A single glutamate on a helix of the target drew a cluster of binder side chains around itself: arginines that could match its charge and a tyrosine that could hydrogen bond to it. It belonged to the DUF6892 domain-containing protein from Clostridia, and the binder was a minibinder of 71 residues. Structures and outcomes alike were computed, and nothing here should be read as an experimental finding; whether any of these designs binds is unknown.

Target sequence: MLFGSWRRKAPEPAPREERYLEFDSFPFKLAVVQELMYERRLLGEPYRGGDAFMERYAGDLETVSEEEAIRRLLPHIAEAEAYFRELKIPAGLAGEIKGLYVGEELDVYYQINPQWGDFECFEDGDAFDIKDITEREIRQFPNLKEVLFFNMYHDPPEELIRKLEGWGYTVKYD

Starting design: MTAEEVLEEMQELYLELLSKATSRQERYQVQKEVRQKLNEKLSQLKEEQGLAYAIEIQTKIGLNNFFIDNQ

Backbone model:
Amino acid sequence: MLFGSWRRKAPEPAPREERYLEFDSFPFKLAVVQELMYERRLLGEPYRGGDAFMERYAGDLETVSEEEAIRRLLPHIAEAEAYFRELKIPAGLAGEIKGLYVGEELDVYYQINPQWGDFECFEDGDAFDIKDITEREIRQFPNLKEVLFFNMYHDPPEELIRKLEGWGYTVKYD
Amino acid sequence: MTAEEVLEEMQELYLELLSKATSRQERYQVQKEVRQKLNEKLSQLKEEQGLAYAIEIQTKIGLNNFFIDNQ
């Protein structure tokens, strides 16, 4: 051993060395995941559970009705949602976020629901829409300057836009 | 039409349109356009040959992974 001090291990800092970003809005967390995991590749290999599910799913569908196909998809959606809800994002990555780009067809959405956007078998199309963002969750991002909502089927809530602009963020939408 | 023919068509369209995109928003618009065209083909295949076949074609195309790997 290189150092005698390892025998009397210094107290590890409490879980604070492993501080993680905290979220109040799951859709807001997914926008952060899109940036860090899929655009920037800063969270290891991108989650591809949706495509992996489809490979197993197609292999078993030779005689399946549409209703059974939907029933098989729902457990995957729940599993993928749990994966992202439980995903721990190191707080040290917060500075990497300079803008958030929220669209209706993000990669993360299709990994959760491989039939997203084009399959009438699901409730409504706002499952991943950001309804609100709290000040505590967005202030975790010291370099965030802008939030862009693009090609949304549903306009972002006007109250959310005003809140973000009131906090000093540039907000664009079309 | 075959899965390979659909795959080649979607990939060629994406790469052609992507070559003209100059922003992330334009790339996302390209992805939307390609997905819309694929969904039109899958709807037709579903009507003609059934849901299981349409899903098999969608899986073999792997468009979401293709987008992830070709930004």

The glutamate was the target's E39. In the starting model the binder's R27 formed a salt bridge with it, Y28 hydrogen bonded to it, and R24 packed against it while pairing with the neighboring E35. These binder residues lay on helix 2, which continued past the target's E105 and Y110, where R35 sat. Helix 3 carried a more mixed surface: I68 lay against the target's Y38 and D107, N65 reached D51, and D69 paired with R48. The site was therefore largely acidic opposite helix 2, with aromatic patches and some basic residues elsewhere.

Each variant below was built on the best design up to that point, called the template, and compared with it.

## Variant 1: I61V/Q71R

The starting design served as the template. Together, I61V and Q71R were predicted to be advantageous, and both edits were carried forward. Position 61, on helix 3, had no steady contact with the target before or after the edit. Position 71 is the last residue of the chain, in a loop. There Q71 had used its side chain to hydrogen bond to the backbone of the target's Y38, whereas R71 formed a salt bridge with D107. A positive charge probably suited this acidic spot better than a neutral amide did. Binder residues L42, K46 and A54 also came to pack on the target's F119. Because the edits were made together, their shares of the gain could not be separated.

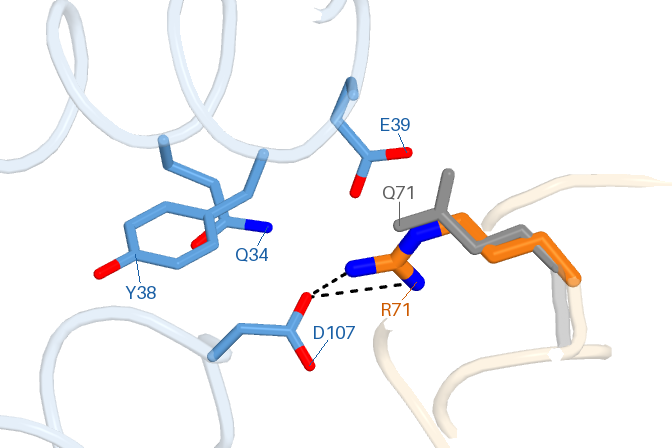
Close-up of Q71R, with the old side chain in gray, the new one in orange and the target's residues, including Y38, E39 and D107, in blue. These views use one predicted model apiece and draw its polar contacts as dashes; only those that persist from model to model count as bonds in the text.

## Variant 2: K32L

With V61 and R71 now in the template, K32L was inferior by the score, and K32 was kept. This helix 2 position faced a pair of target glutamates: K32 formed a salt bridge with E104 and packed on E105. L32 still packed on E105 but had no charge to offer E104. A likely reason for the loss is that a nonpolar side chain was a poor match for such acidic surroundings. Contacts farther away changed too, as N65 lost its hydrogen bond to the target's D51 and D69 its salt bridge with R41.

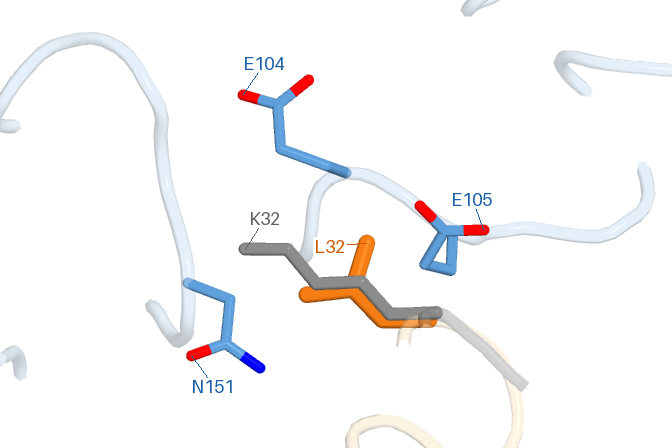
Close-up of K32L beside the target's E104, E105 and N151.

## Variant 3: R24T/K32R

R24T and K32R, made together, were predicted to be strongly damaging, so the template did not change. On helix 2, R24 had paired with the target's E35 and packed on E39 and Y101; T24 kept only the packing on Y101. At position 32, arginine packed on E105 and N151 but lacked the salt bridge that K32 had made with E104. The short, neutral threonine could not replace the charge pairing with E35, which may account for part of the drop. How much each edit contributed remained open.

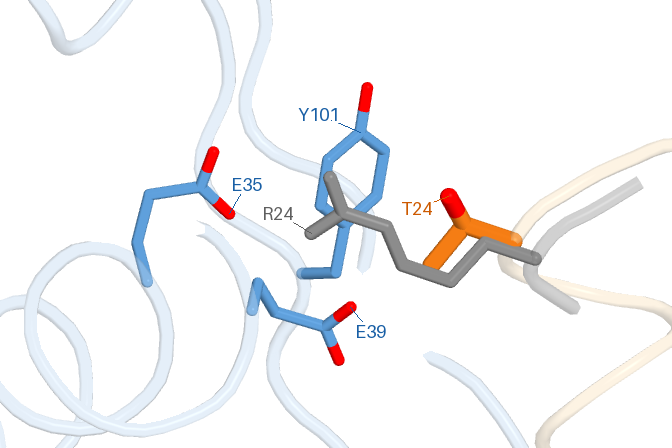
Close-up of R24T beside the target's E35, E39 and Y101.

## Variant 4: R24I

Tested by itself, R24I was predicted to destabilize the complex by a large margin, and R24 stayed. I24 packed on the target's Y101, as the arginine had, but the salt bridge with E35 and the packing on E39 were gone. Isoleucine offers bulk without charge, and the result suggests that bulk alone was not enough opposite E35. This variant showed that losing the arginine could be very costly with K32 left in place.

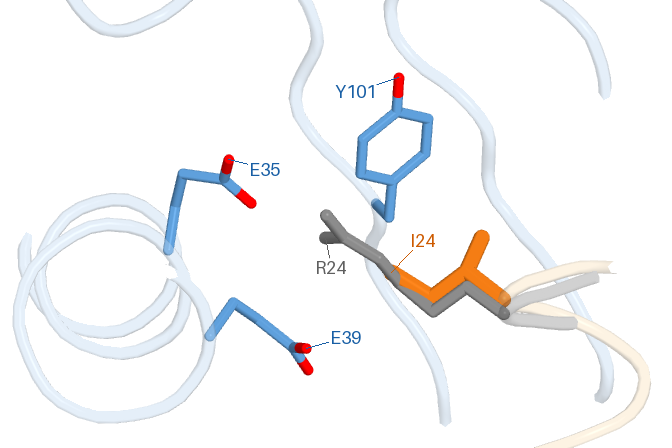
Close-up of R24I beside the target's E35, E39 and Y101.

## Variant 5: R71L

R71L returned to the end of the chain and was inferior to the template, which therefore retained R71. The arginine's salt bridge with the target's D107 disappeared, and L71 packed on Y38 and E39 instead. The new packing apparently did not make up for the lost charge pairing. Binder residues L42, K46 and A54 also stopped packing on the target's F119, so the effect was not confined to the edited position. The comparison supported a role for R71 in the template, although it did not measure arginine against the original glutamine.

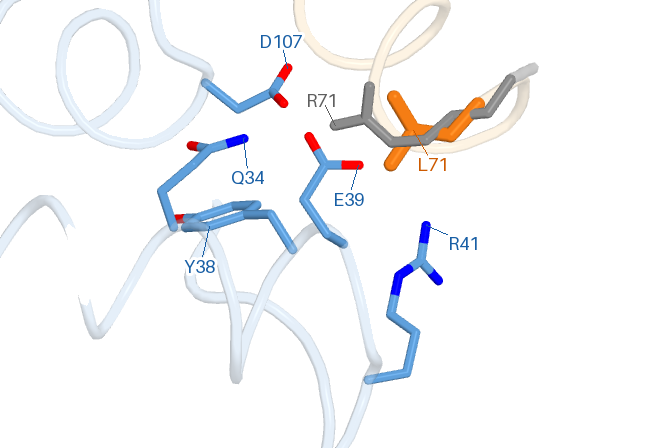
Close-up of R71L beside the target's Y38, E39, R41 and D107.

## Variant 6: R35Q/L51Y

The pair R35Q and L51Y was predicted to be severely damaging, and neither edit was kept. In the template, R35 on helix 2 formed a salt bridge with the target's E105 and packed on Y110. L51, in the loop between helices 2 and 3, packed on E66, F119 and E120. The model did not place this variant reliably, so its new contacts could not be read. Glutamine carries no charge with which to pair with E105, a plausible contribution to the loss, but the effect of the larger, more polar tyrosine at position 51 could not be told apart from it.

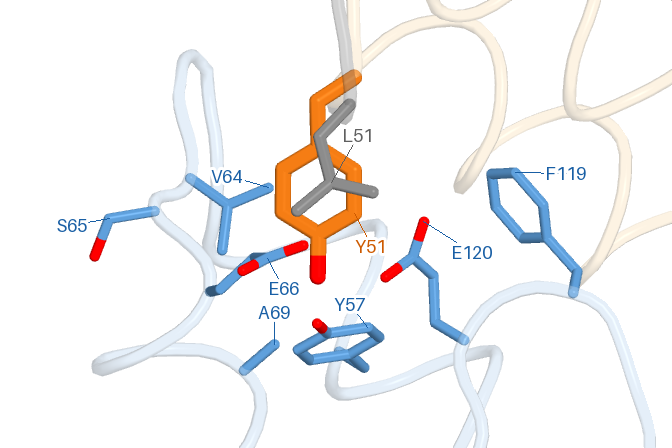
Close-up of L51Y, laid onto the earlier design's pose, near the target's E66, F119 and E120.

## Variant 7: R27Q/I55E

R27Q combined with I55E was far inferior by the score, and the template stood. R27, on helix 2, had formed a salt bridge with the target's E39. I55, on helix 3, had packed on Y57, a contact between largely nonpolar surfaces. Glutamine removed a positive charge and glutamate introduced a negative one, so either edit could have weakened its own part of the interface. With no dependable placement for the variant, the contacts could not settle which mattered more.

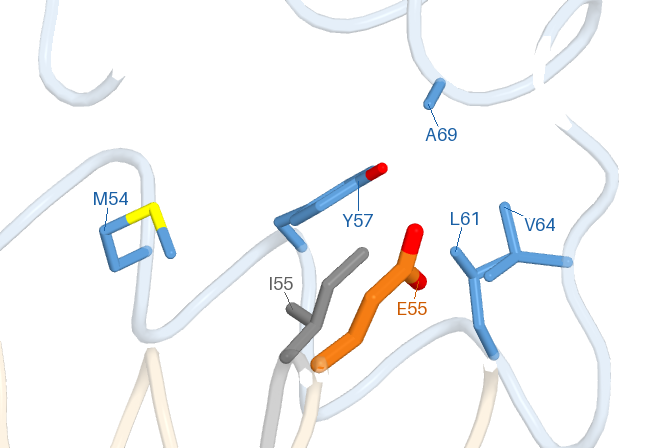
Close-up of I55E, laid onto the earlier design's pose, near the target's M54, Y57 and L61.

## Variant 8: D69R/R71P

D69R and R71P together were predicted to destabilize the complex greatly, and both were set aside. D69, near the end of helix 3, had formed salt bridges with the target's R41 and R48; R71 had paired with D107. The first edit placed a positive charge where the target was already positive, and the likely repulsion offers one explanation. The second removed the charge that had faced D107. The predicted placement was too uncertain to show what replaced these contacts, and the two effects remained entangled.

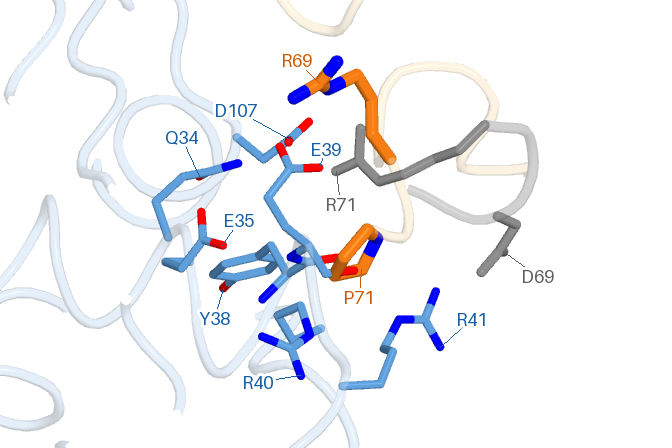
Close-up of D69R and R71P, laid onto the earlier design's pose, near the target's Y38, E39, R41 and D107.

## Variant 9: N39H

N39H was predicted to be damaging, though less drastically than the preceding pair, and N39 was retained. This helix 2 residue had hydrogen bonded to the target's D118 and packed on D118 and F119. H39 preserved the hydrogen bond but not the packing. Around it, L42, K46 and A54 of the binder also lost their contacts with F119, while Q58 gained a hydrogen bond to D118. The bulkier histidine may have fitted less well beside F119, but the mixture of gains and losses left the cause uncertain.

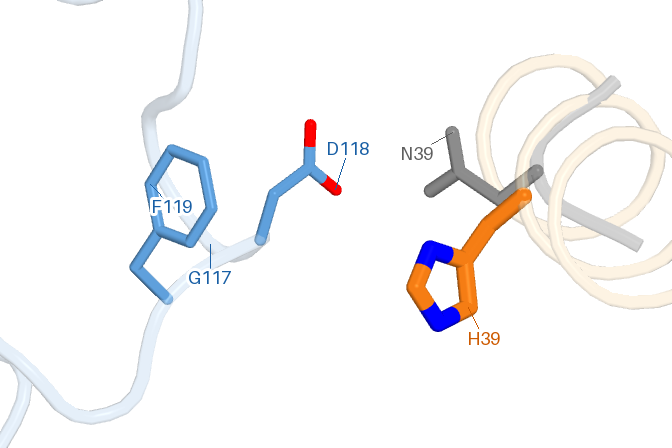
Close-up of N39H beside the target's G117, D118 and F119.

## Variant 10: N65D/I68F

N65D and I68F, both on helix 3, were together far inferior to the template and were not adopted. N65 had hydrogen bonded to the target's D51 and Q111 and packed on R48 and D51. I68 had packed on Y38 and D107, while its backbone hydrogen bonded to R41. Aspartate at position 65 would bring a second negative charge close to D51, a possible source of repulsion. Phenylalanine at position 68 was also bulkier than isoleucine. The variant had no trustworthy placement, so blame could not be divided.

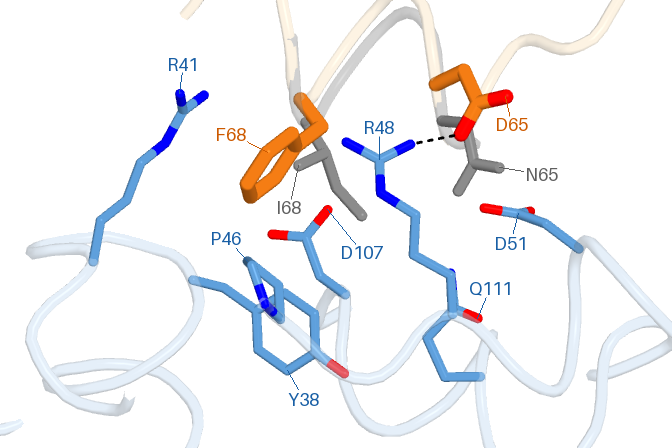
Close-up of N65D and I68F near the target's Y38, R41, D51 and Q111.

## Variant 11: R35Q

On its own, R35Q was predicted to be highly damaging, and R35 remained in the template. The arginine's salt bridge with the target's E105 and its packing on Y110 were the contacts at stake. Glutamine is polar but neutral, so the likeliest reason is the loss of charge pairing with E105. The placement was again unreliable, which prevented a direct comparison of contacts. This edit alone was nevertheless enough for a large loss, whatever L51Y had added in the earlier pair.

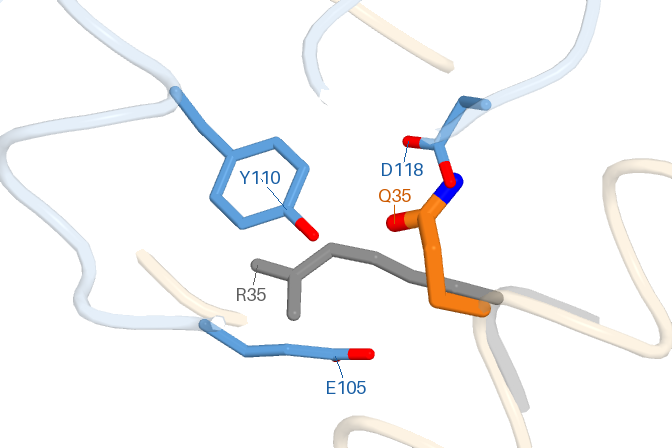
Close-up of R35Q, laid onto the earlier design's pose, near the target's E105, Y110 and D118.

## Variant 12: K32Y

K32Y was predicted to be tolerated: it ranked level with the template, which kept K32. Y32 packed on the target's E105, as K32 had, but the salt bridge with E104 was lost. That bridge therefore did not seem essential. Tyrosine is uncharged but has a polar hydroxyl, which may explain why it was accepted among the glutamates when leucine was not. Elsewhere, the binder's L51 ceased to pack on F119 without any clear cost.

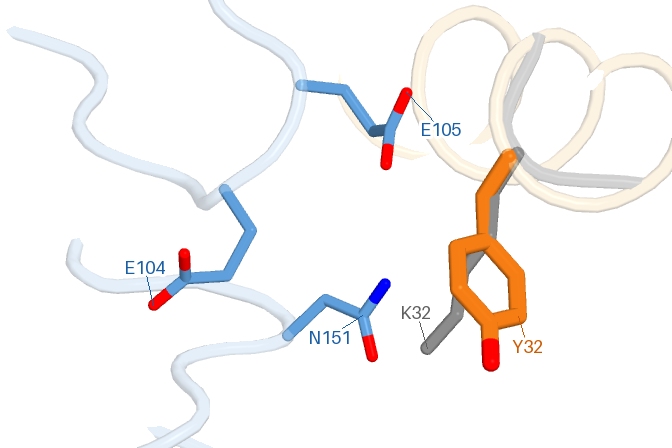
Close-up of K32Y beside the target's E104, E105 and N151.

## Variant 13: R27L/R35I

Replacing two helix 2 arginines with nonpolar residues, R27L and R35I, was predicted to destabilize the complex severely; the template kept both arginines. R27 had paired with the target's E39, and R35 with E105 while packing on Y110. Neither leucine nor isoleucine could restore a charge pairing, which probably mattered on this acidic face. Since R35Q had been very costly alone, position 35 might account for much of the loss. The share due to R27L was unresolved, and no reliable placement was available to clarify it.

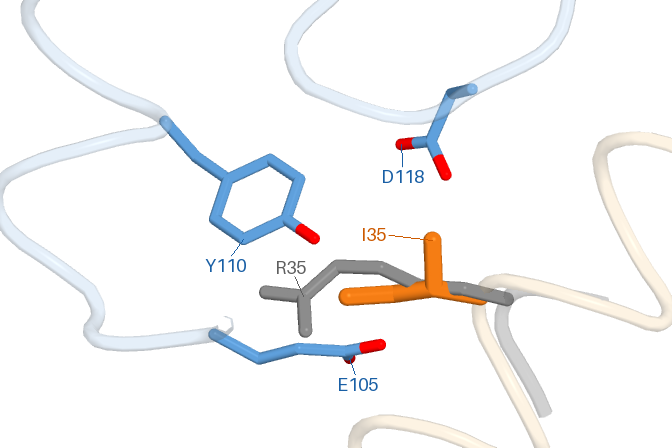
Close-up of R35I, laid onto the earlier design's pose, near the target's E105, Y110 and D118.

## Variant 14: Y53W

Y53W was superior by the score, and W53 joined V61 and R71 in the template. At the start of helix 3, Y53 had made no steady contact with the target. W53 packed on the target's F53, E66, A69 and Q115. The larger aromatic surface of tryptophan probably helped it to fill this partly nonpolar area. The binder also shifted its pose: A54 now packed on L61, I57 on F53, and Q31 hydrogen bonded to D107, while L42 and K46 left F119. The gain may therefore have come from the new pose as a whole and not just from the tryptophan's own contacts.

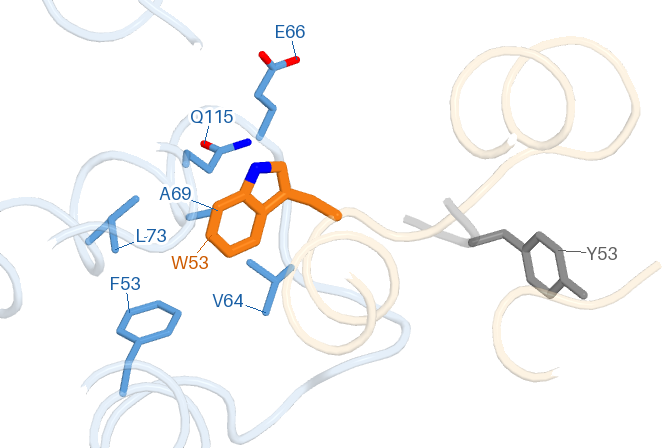
Close-up of Y53W, with the old binder laid onto the new pose, near the target's F53, E66, A69 and Q115.

## Variant 15: N64L/R71K

N64L and R71K, introduced together into the W53 template, were predicted to be markedly damaging, and both were dropped. N64, on helix 3, had packed on the target's Y110. By this point R71 paired with both E39 and D107, and its side chain hydrogen bonded to the backbone of Y38. Lysine keeps the positive charge, so charge loss at position 71 cannot explain the result. Leucine removed a polar group at position 64, but without a dependable placement the contacts did not show which edit was responsible.

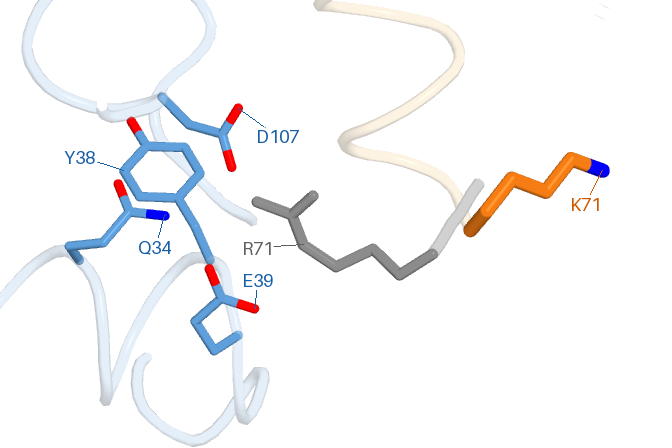
Close-up of R71K beside the target's Y38, E39 and D107.

## Variant 16: K32R

K32R, now tested alone, was inferior to the template, so K32 was retained. In the shifted pose K32 had only packed on the target's E105. R32 packed there too, formed a salt bridge with E105 and hydrogen bonded to the backbone of N151. These local gains did not explain the poorer result. The binder had moved again, however, and W53 no longer packed on the target's F53 or A69, nor A54 on L61. Losing that nonpolar packing may have outweighed the new polar contacts.

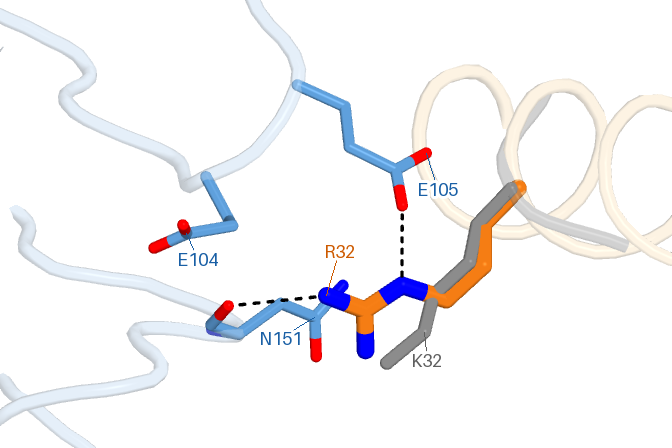
Close-up of K32R beside the target's E104, E105 and N151.

## The final design

The best design was the template containing Y53W, I61V and Q71R. It was predicted to be far superior to the starting design, with a confidently modelled interface.

Final design: MTAEEVLEEMQELYLELLSKATSRQERYQVQKEVRQKLNEKLSQLKEEQGLAWAIEIQTKVGLNNFFIDNR

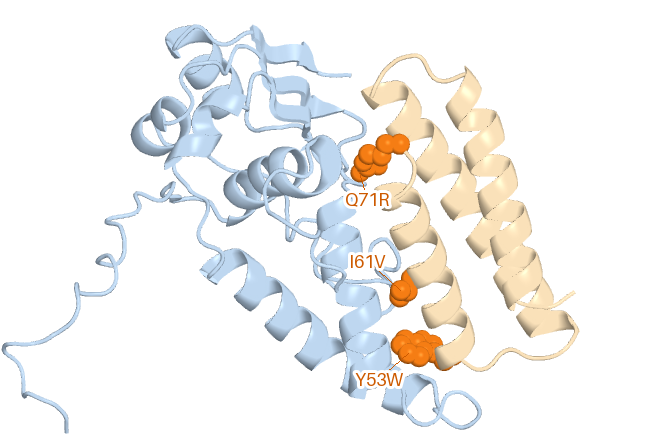
The whole final complex, with the target in pale blue, the binder in pale orange and the side chains that differ from the start as orange spheres.

## What this target wants from a binder

The predictions favor a positively charged helix 2 against the target's acidic face. R24, opposite E35, and R35, opposite E105, had the clearest support: a neutral replacement at either position was very costly by itself. R27, opposite E39, probably belongs with them, but it was edited only in company. At position 32, lysine and tyrosine ranked alike, while leucine and arginine were worse; positive charge alone was thus no guarantee of a good result. Asparagine was preferred to histidine at position 39.

On helix 3, a large aromatic residue at position 53 is favored, with tryptophan better than tyrosine beside the target's F53 and A69. At the chain's end, arginine suits the pocket formed by Y38, E39 and D107; leucine was worse there, while proline and lysine were tried only alongside other edits. Keeping N64, N65, I68 and D69 is the cautious choice, since every variant that changed them fared much worse, though none isolated their effects.

The predictions advise against neutral side chains in place of R24 or R35. They also give reason to be wary of negative charge near D51 and positive charge near R41 and R48. Finally, a new local contact should be weighed against the whole pose, because an edit can gain a salt bridge and still be predicted to weaken the complex.